Student: What surface does this 92-residue minibinder cover on its target, the inhibitor I9 domain of the subtilisin-like protease CPC735_047380 from Coccidioides posadasii?

The target: SYVVVMNDGLSGLDFESHVKSMAKVQKANALKRDFDNTADGVKFKYNINGWQAYSGKFDNKTIQSILDDPRVNYIEPQRTFR

The starting binder: SRQERFTRAFLHMLRTGDYSEIDRLYNEMTPKEQKLMALQTLLWFFENLPGVDVDGLIRRLREIAGRASPSMREFINDFLAIIEENEEALRQ

This is the structural model for those sequences.
């Protein structure tokens, strides 16, 4: 899983548009590999006082698309432990 | 890692009510790091603990917040806000 953190000052509409676009990209990428896979990847969305982030499971092609969007600040992979 | 230590302290707080360690770790972080950590902790919790009783978790967190320091109340409220924003996904 990954956490995607957006730049400060993004409007709610810009945030939603980005998340929707990346869900589409992930779904399209997953379908190319596995016809039965319709998952869009996005799990949670988060907006506290303008700090906007979302999480999900994204393949490498989708991660590259996320990083190409200039509205994204950074991506943090989730670690597995125990 | 800092995430691993924070998560273990979170589980300790849930089990015992003792928030001293998680509070210390939380206060070492900047406000933006605190927001990220709340989301990361929630993600870990729901990905790694099957069959989470969401209502029970909410109730337990509210009990702890009622006696917690201001910083721990802030963290717990952020955690609960993420649950509320994503309630449909979490209850499936």
């Amino acid at each position: 899983s990954y956490v995607v953190v957006m730049n400060d000052g993004l409007s709610g509409l810009d945030f939603e548009s980005h998340v929707k676009s990346m869900a589409k990209v992930q779904k399209a990428n997953a379908l190319k590999r596995d016809f039965d896979n319709t998952a869009d990847g996005v799990k949670f969305k988060y907006n506290i006082n303008g700090w906007q982030a979302y999480s999900g499971k994204f393949d490498n092609k989708t991660i590259q698309s996320i990083l190409d969007d200039p509205r994204v600040n950074y991506i943090e992979p989730q670690r597995t432990f125990r | 890692s800092r995430q691993e230590r924070f998560t273990r302290a979170f589980l300790h707080m849930l089990r015992t009510g003792d928030y001293s360690e998680i509070d210390r770790l939380y206060n070492e972080m900047t406000p933006k790091e605190q927001k990220l950590m709340a989301l990361q902790t929630l993600l870990w919790f729901f990905e790694n603990l099957p069959g989470v009783d969401v209502d029970g978790l909410i109730r337990r967190l509210r009990e702890i917040a009622g006696r917690a320091s201001p910083s721990m109340r802030e963290f717990i409220n952020d955690f609960l806000a993420i649950i509320e924003e994503n309630e449909e996904a979490l209850r499936q």

Tutor: It covers a face of beta strands and neighbouring loops, where aromatic and aliphatic side chains lie beside polar and charged ones. Every structure and every effect on binding here is a computed prediction, not a measurement.

Student: The binder's Arg8, in helix 1, sits near the target's Arg82, another positive charge. Would Arg8Trp make the binder better?

Tutor: Probably not; predicted binding looks about the same. The tryptophan rests against the target's Phe81 and Arg82, while the binder's Glu85 loses a hydrogen bond to the backbone of target Asn47. Perhaps the repulsion costs little, or gains and losses cancel. The starting design remains the current lead.

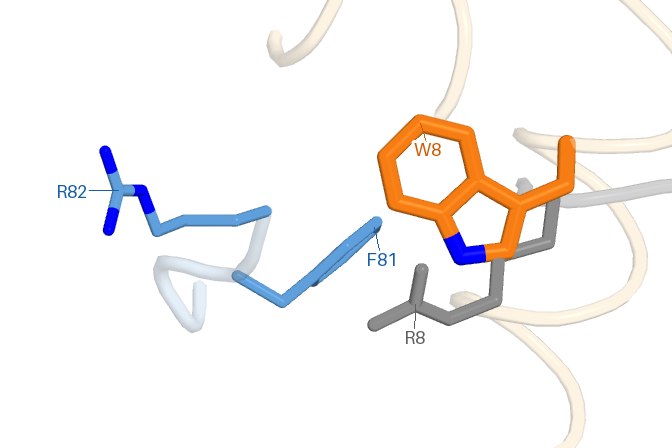
Arg8Trp beside the target's Phe81 and Arg82, with the old side chain gray, the new one orange and target residues blue. Only one of the repeated predictions is pictured each time, with dashes for its possible hydrogen bonds; some don't hold up in repeat predictions, and the text doesn't count them.

Student: Leu42, in binder helix 3, lies against the target's Phe44. Is complex formation favoured or disfavoured by Leu42Phe?

Tutor: Neither, in the prediction, so the lead stays. The new ring meets the same Phe44, which suggests that one hydrophobic contact simply replaces another.

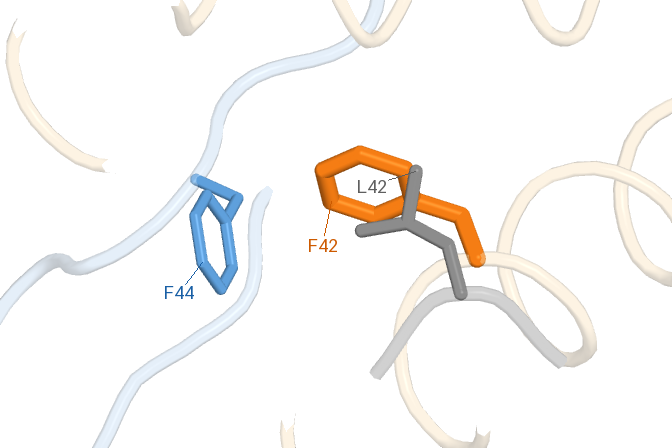
Leu42Phe beside the target's Phe44.

Student: Next door, the binder's Leu43 touches the target's Phe44, Ser55 and Gln78. Does the Leu43Asp mutant bind more tightly or more loosely than the current lead?

Tutor: Far more tightly, by prediction. The aspartate forms a salt bridge with the target's Lys43 and hydrogen bonds with its Ser1, Ser55 and Gln78, although the binder's Glu47 gives up its own bond to that Ser1. Leucine apparently covers polar groups it cannot satisfy, whereas a carboxylate accepts their hydrogen bonds and complements the lysine's charge. This mutant becomes the current lead.

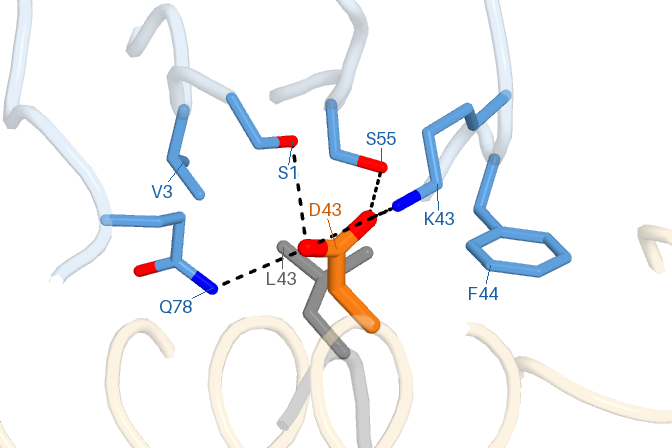
Leu43Asp among the target's Ser1, Val3, Lys43, Phe44, Ser55 and Gln78.

Student: Glu85, in binder helix 5, touches the target's Tyr46 and Asn47, hydrogen bonding to the latter's backbone. What does Glu85Gln do to the strength of the complex?

Tutor: Nothing notable is predicted, and the swap is set aside. Glutamine keeps the backbone bond and leans on the target's Ile48 instead, so the negative charge seems dispensable.

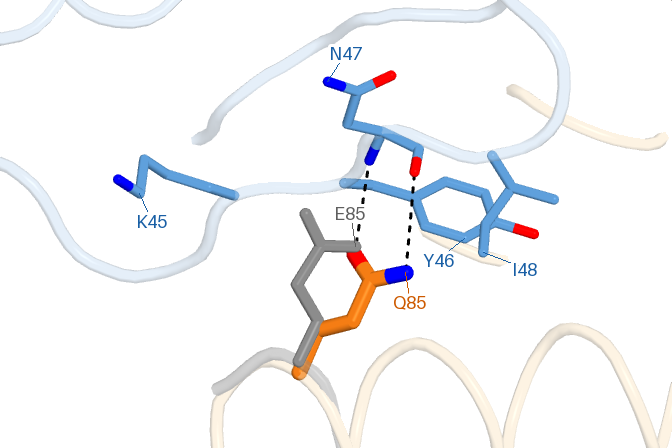
Glu85Gln with the target's Lys45, Tyr46, Asn47 and Ile48.

Student: In the same binder helix, Ile82 contacts the target's Tyr46. Does Ile82Leu weaken or strengthen the association?

Tutor: It is predicted to strengthen it slightly. Leucine still meets Tyr46, and the binder's Leu39 gains contact with the target's Phe44 and Tyr46, though some hydrogen bonding is lost elsewhere. Leucine generally suits a helix better than beta-branched isoleucine and may let the surfaces settle together. The current lead now carries Leu43Asp and Ile82Leu.

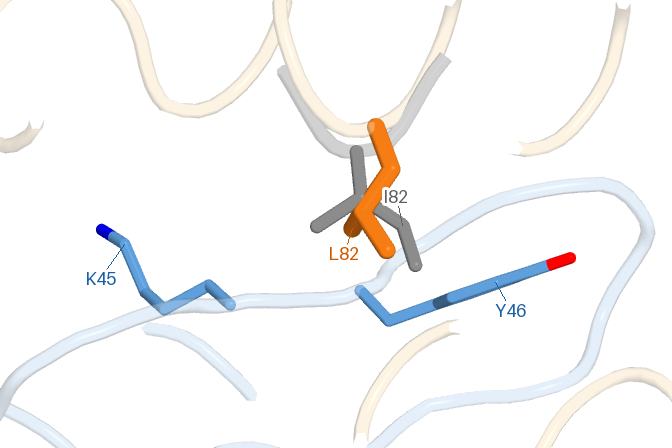
Ile82Leu beside the target's Lys45 and Tyr46.

Student: Back in helix 1, the binder's Glu4 rests on the target's Phe81. Would Glu4Phe make the binder better?

Tutor: Probably not; it looks worse in the model, though with some doubt, and is not kept. The phenylalanine touches the same Phe81, and the contacts offer no clear reason for a decline.

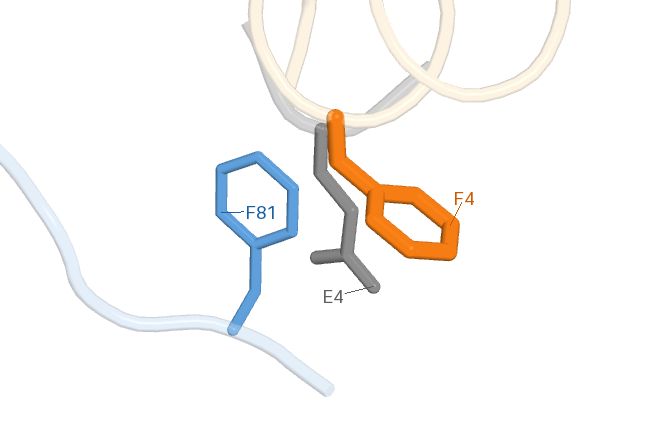
Glu4Phe beside the target's Phe81.

Student: The binder's Thr7, in helix 1, also touches that Phe81, while its Gln40, in helix 3, lies against the target's Gln78 and hydrogen bonds to it. Is complex formation favoured or disfavoured by Thr7Tyr together with Gln40Ala?

Tutor: Strongly disfavoured, the prediction says. Tyr7 trades the Phe81 contact for a hydrogen bond to the target's Gln78, and Ala40 holds that glutamine only through a backbone hydrogen bond. Lost packing at either position could be responsible, and the pair cannot tell us which. Neither swap is kept.

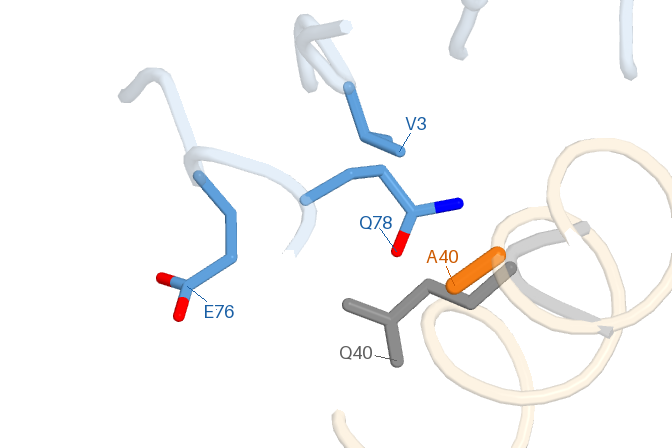
Gln40Ala with the target's Val3, Glu76 and Gln78.

Student: Suppose only the binder's Thr7 changes, where it meets the target's Phe81. Does Thr7Gln bind more tightly or more loosely than the current lead?

Tutor: More loosely, as modelled, so threonine stays. Glutamine still reaches Phe81, but the binder's Asp43 loses its hydrogen bond to target Gln78, and the binder's Phe46 parts from target Phe44. The longer side chain may shift how the binder sits.

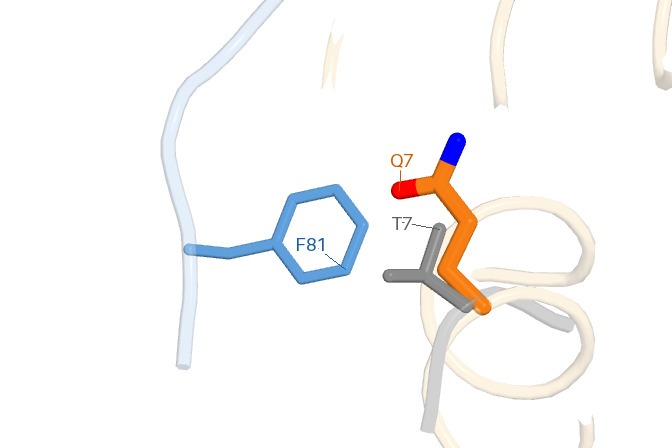
Thr7Gln beside the target's Phe81.

Student: Lys35, in binder helix 3, lies along the target's Tyr46 and Trp51. What does Lys35Ile do to the strength of the complex?

Tutor: It is expected to weaken it greatly. Isoleucine touches both rings, yet the salt bridge from binder Lys32 to target Asp8 disappears, as does the hydrogen bond from binder Asp43 to target Ser55. Lysine's long, flexible chain may fit along these rings where a branched one displaces its neighbours. The lead keeps lysine.

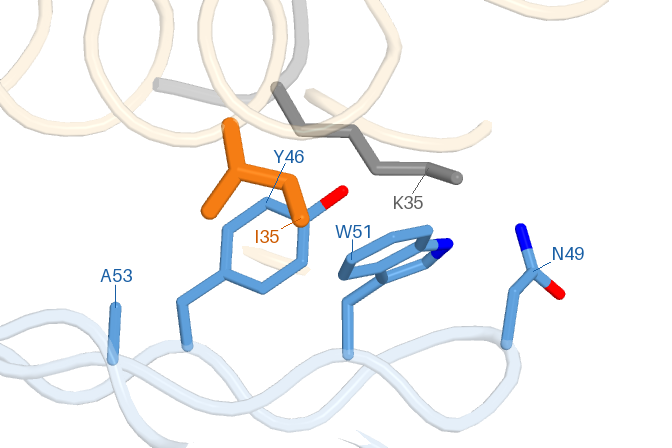
Lys35Ile with the target's Tyr46, Asn49, Trp51 and Ala53.

Student: Asp78, in binder helix 5, only grazes the target's Tyr46. Does Asp78Trp weaken or strengthen the association?

Tutor: It weakens the predicted association sharply and is dropped. Tryptophan spreads over the target's Tyr46, Ile48 and Asn49, but the binder's Lys35 and Leu39 both lose that tyrosine, and Leu39 also leaves target Phe44. The bulky ring seems to win its contacts at the expense of helix 3.

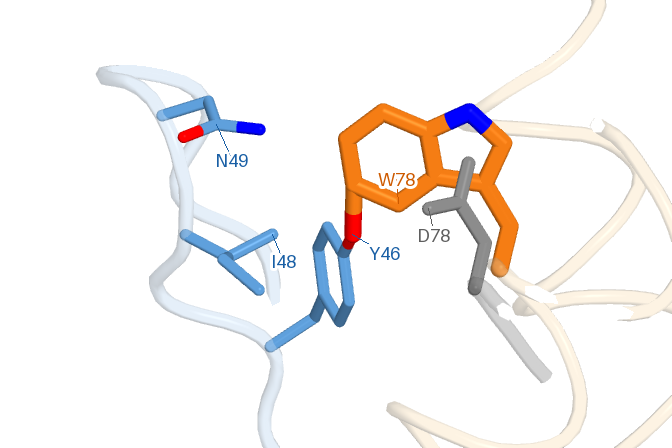
Asp78Trp with the target's Tyr46, Ile48 and Asn49.

Student: The binder's Phe46, in helix 3, sits against the target's Phe44. Would Phe46Lys make the binder better, combined with Asp78Phe at the position skimming target Tyr46?

Tutor: Probably not; the prediction looks far worse, and the lead is unchanged. The binder's placement is too uncertain to describe new contacts. A charge against an aromatic surface could hurt, as could bulk at binder position 78, but their effects cannot be separated.

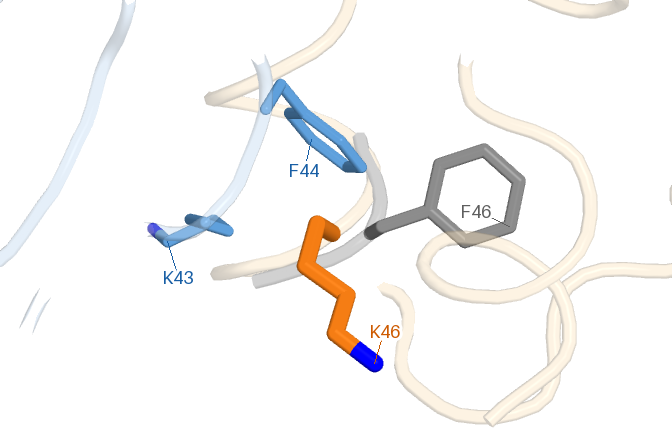
Phe46Lys with the target's Lys43 and Phe44.

Student: Take the binder's Thr7, on target Phe81, and its Glu85, on target Tyr46 and Asn47. Is complex formation favoured or disfavoured by Thr7Ile plus Glu85Gln?

Tutor: Disfavoured, as computed, so neither goes forward. Ile7 keeps the Phe81 contact, though the binder's Gln3 loses it, and Gln85 again bonds to the target's Asn47 backbone and touches its Ile48. Since Glu85Gln alone looks neutral in an earlier lead, suspicion falls on Thr7Ile, but the combination could also be at fault.

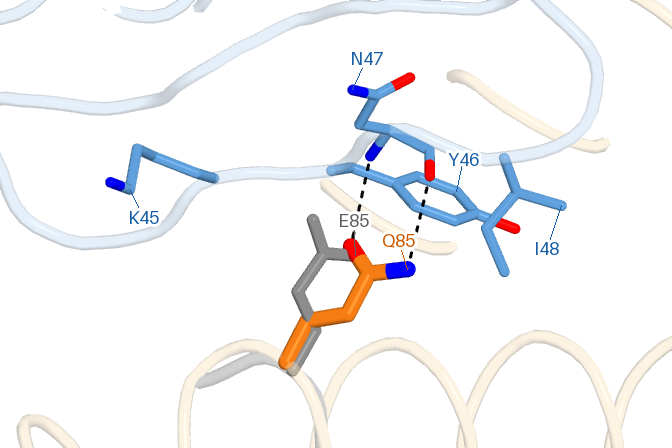
Glu85Gln, from the mutant also carrying Thr7Ile, with the target's Lys45, Tyr46, Asn47 and Ile48.

Student: Leu36, in binder helix 3, contacts the target's Val3 and Trp51. Does Leu36Ile bind more tightly or more loosely than the current lead?

Tutor: Much more loosely, by prediction, so leucine stays. Isoleucine keeps Trp51 but meets the target's Val5 in place of Val3, and the binder's Gln40 loses both its packing and its hydrogen bond with target Gln78. The side chains are isomers, so the position of the branch is the likely cause.

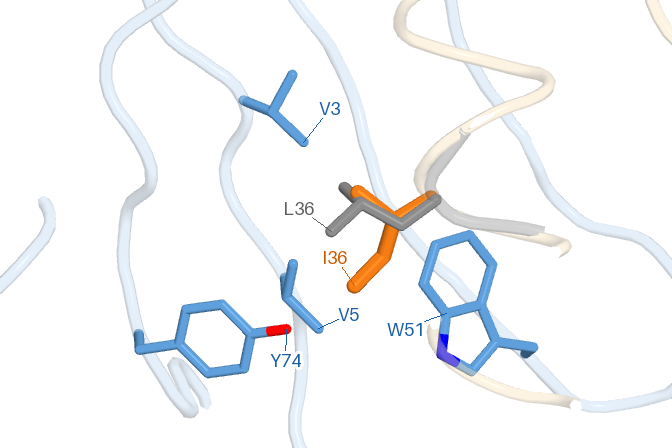
Leu36Ile among the target's Val3, Val5, Trp51 and Tyr74.

Student: Also in helix 3, the binder's Leu39 touches the target's Phe44, Tyr46, Ala53 and Tyr54, and the binder's Leu42 shares that Phe44. What do Leu39Ala and Leu42Phe together do to the strength of the complex?

Tutor: They are predicted to strengthen it, and both join the lead. Ala39 sits against the target's Tyr46 and Trp51, while Phe42 spans the target's Phe44 and Tyr46. Leu42Phe alone looks neutral in the starting design, so perhaps the smaller neighbour makes room for the ring to reach Tyr46. Without a mutant carrying Leu39Ala alone, the credit goes to the pair.

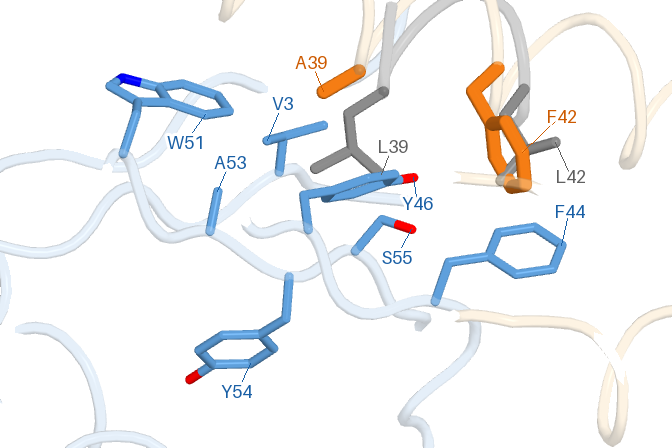
Leu39Ala and Leu42Phe with the target's Val3, Phe44, Tyr46, Trp51, Ala53, Tyr54 and Ser55.

Student: Which design ranks highest overall?

Tutor: The one carrying Leu39Ala, Leu42Phe, Leu43Asp and Ile82Leu. It is predicted to bind far better than the start, and its interface is modelled with confidence.

Its sequence: SRQERFTRAFLHMLRTGDYSEIDRLYNEMTPKEQKLMAAQTFDWFFENLPGVDVDGLIRRLREIAGRASPSMREFINDFLALIEENEEALRQ

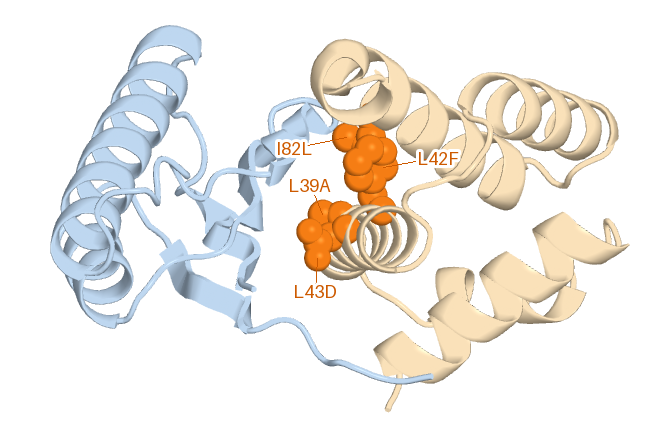
The whole final complex, with the target pale blue, the binder pale orange and side chains that differ from the start as orange spheres.

Student: So what does this target want from a binder?

Tutor: The predictions favour a helix 3 that matches the target patch by patch. At the polar patch, they favour aspartate at binder position 43, facing the target's Lys43, Ser55 and Gln78. Salt bridges also run from binder Glu47 to target Lys43 and Lys57, and from binder Lys32 to target Asp8.

Over the target's Phe44, Tyr46 and Trp51, they favour the binder's small Ala39 paired with aromatic Phe42, flanked by Lys35, Leu36 and Phe46. Helix 5 adds Leu82 against the target's Tyr46 and Ile48, with either glutamate or glutamine at binder position 85 bonding to the target's backbone. In helix 1, the compact Thr7 is favoured against the target's Phe81.

They argue against isoleucine at binder positions 35 and 36, a large ring at 78, larger replacements at 7, and, less certainly, phenylalanine at 4 or lysine at 46. Extra hydrophobic bulk is not enough: the predictions favour side chains that satisfy the target's polar groups and fit alongside their neighbours.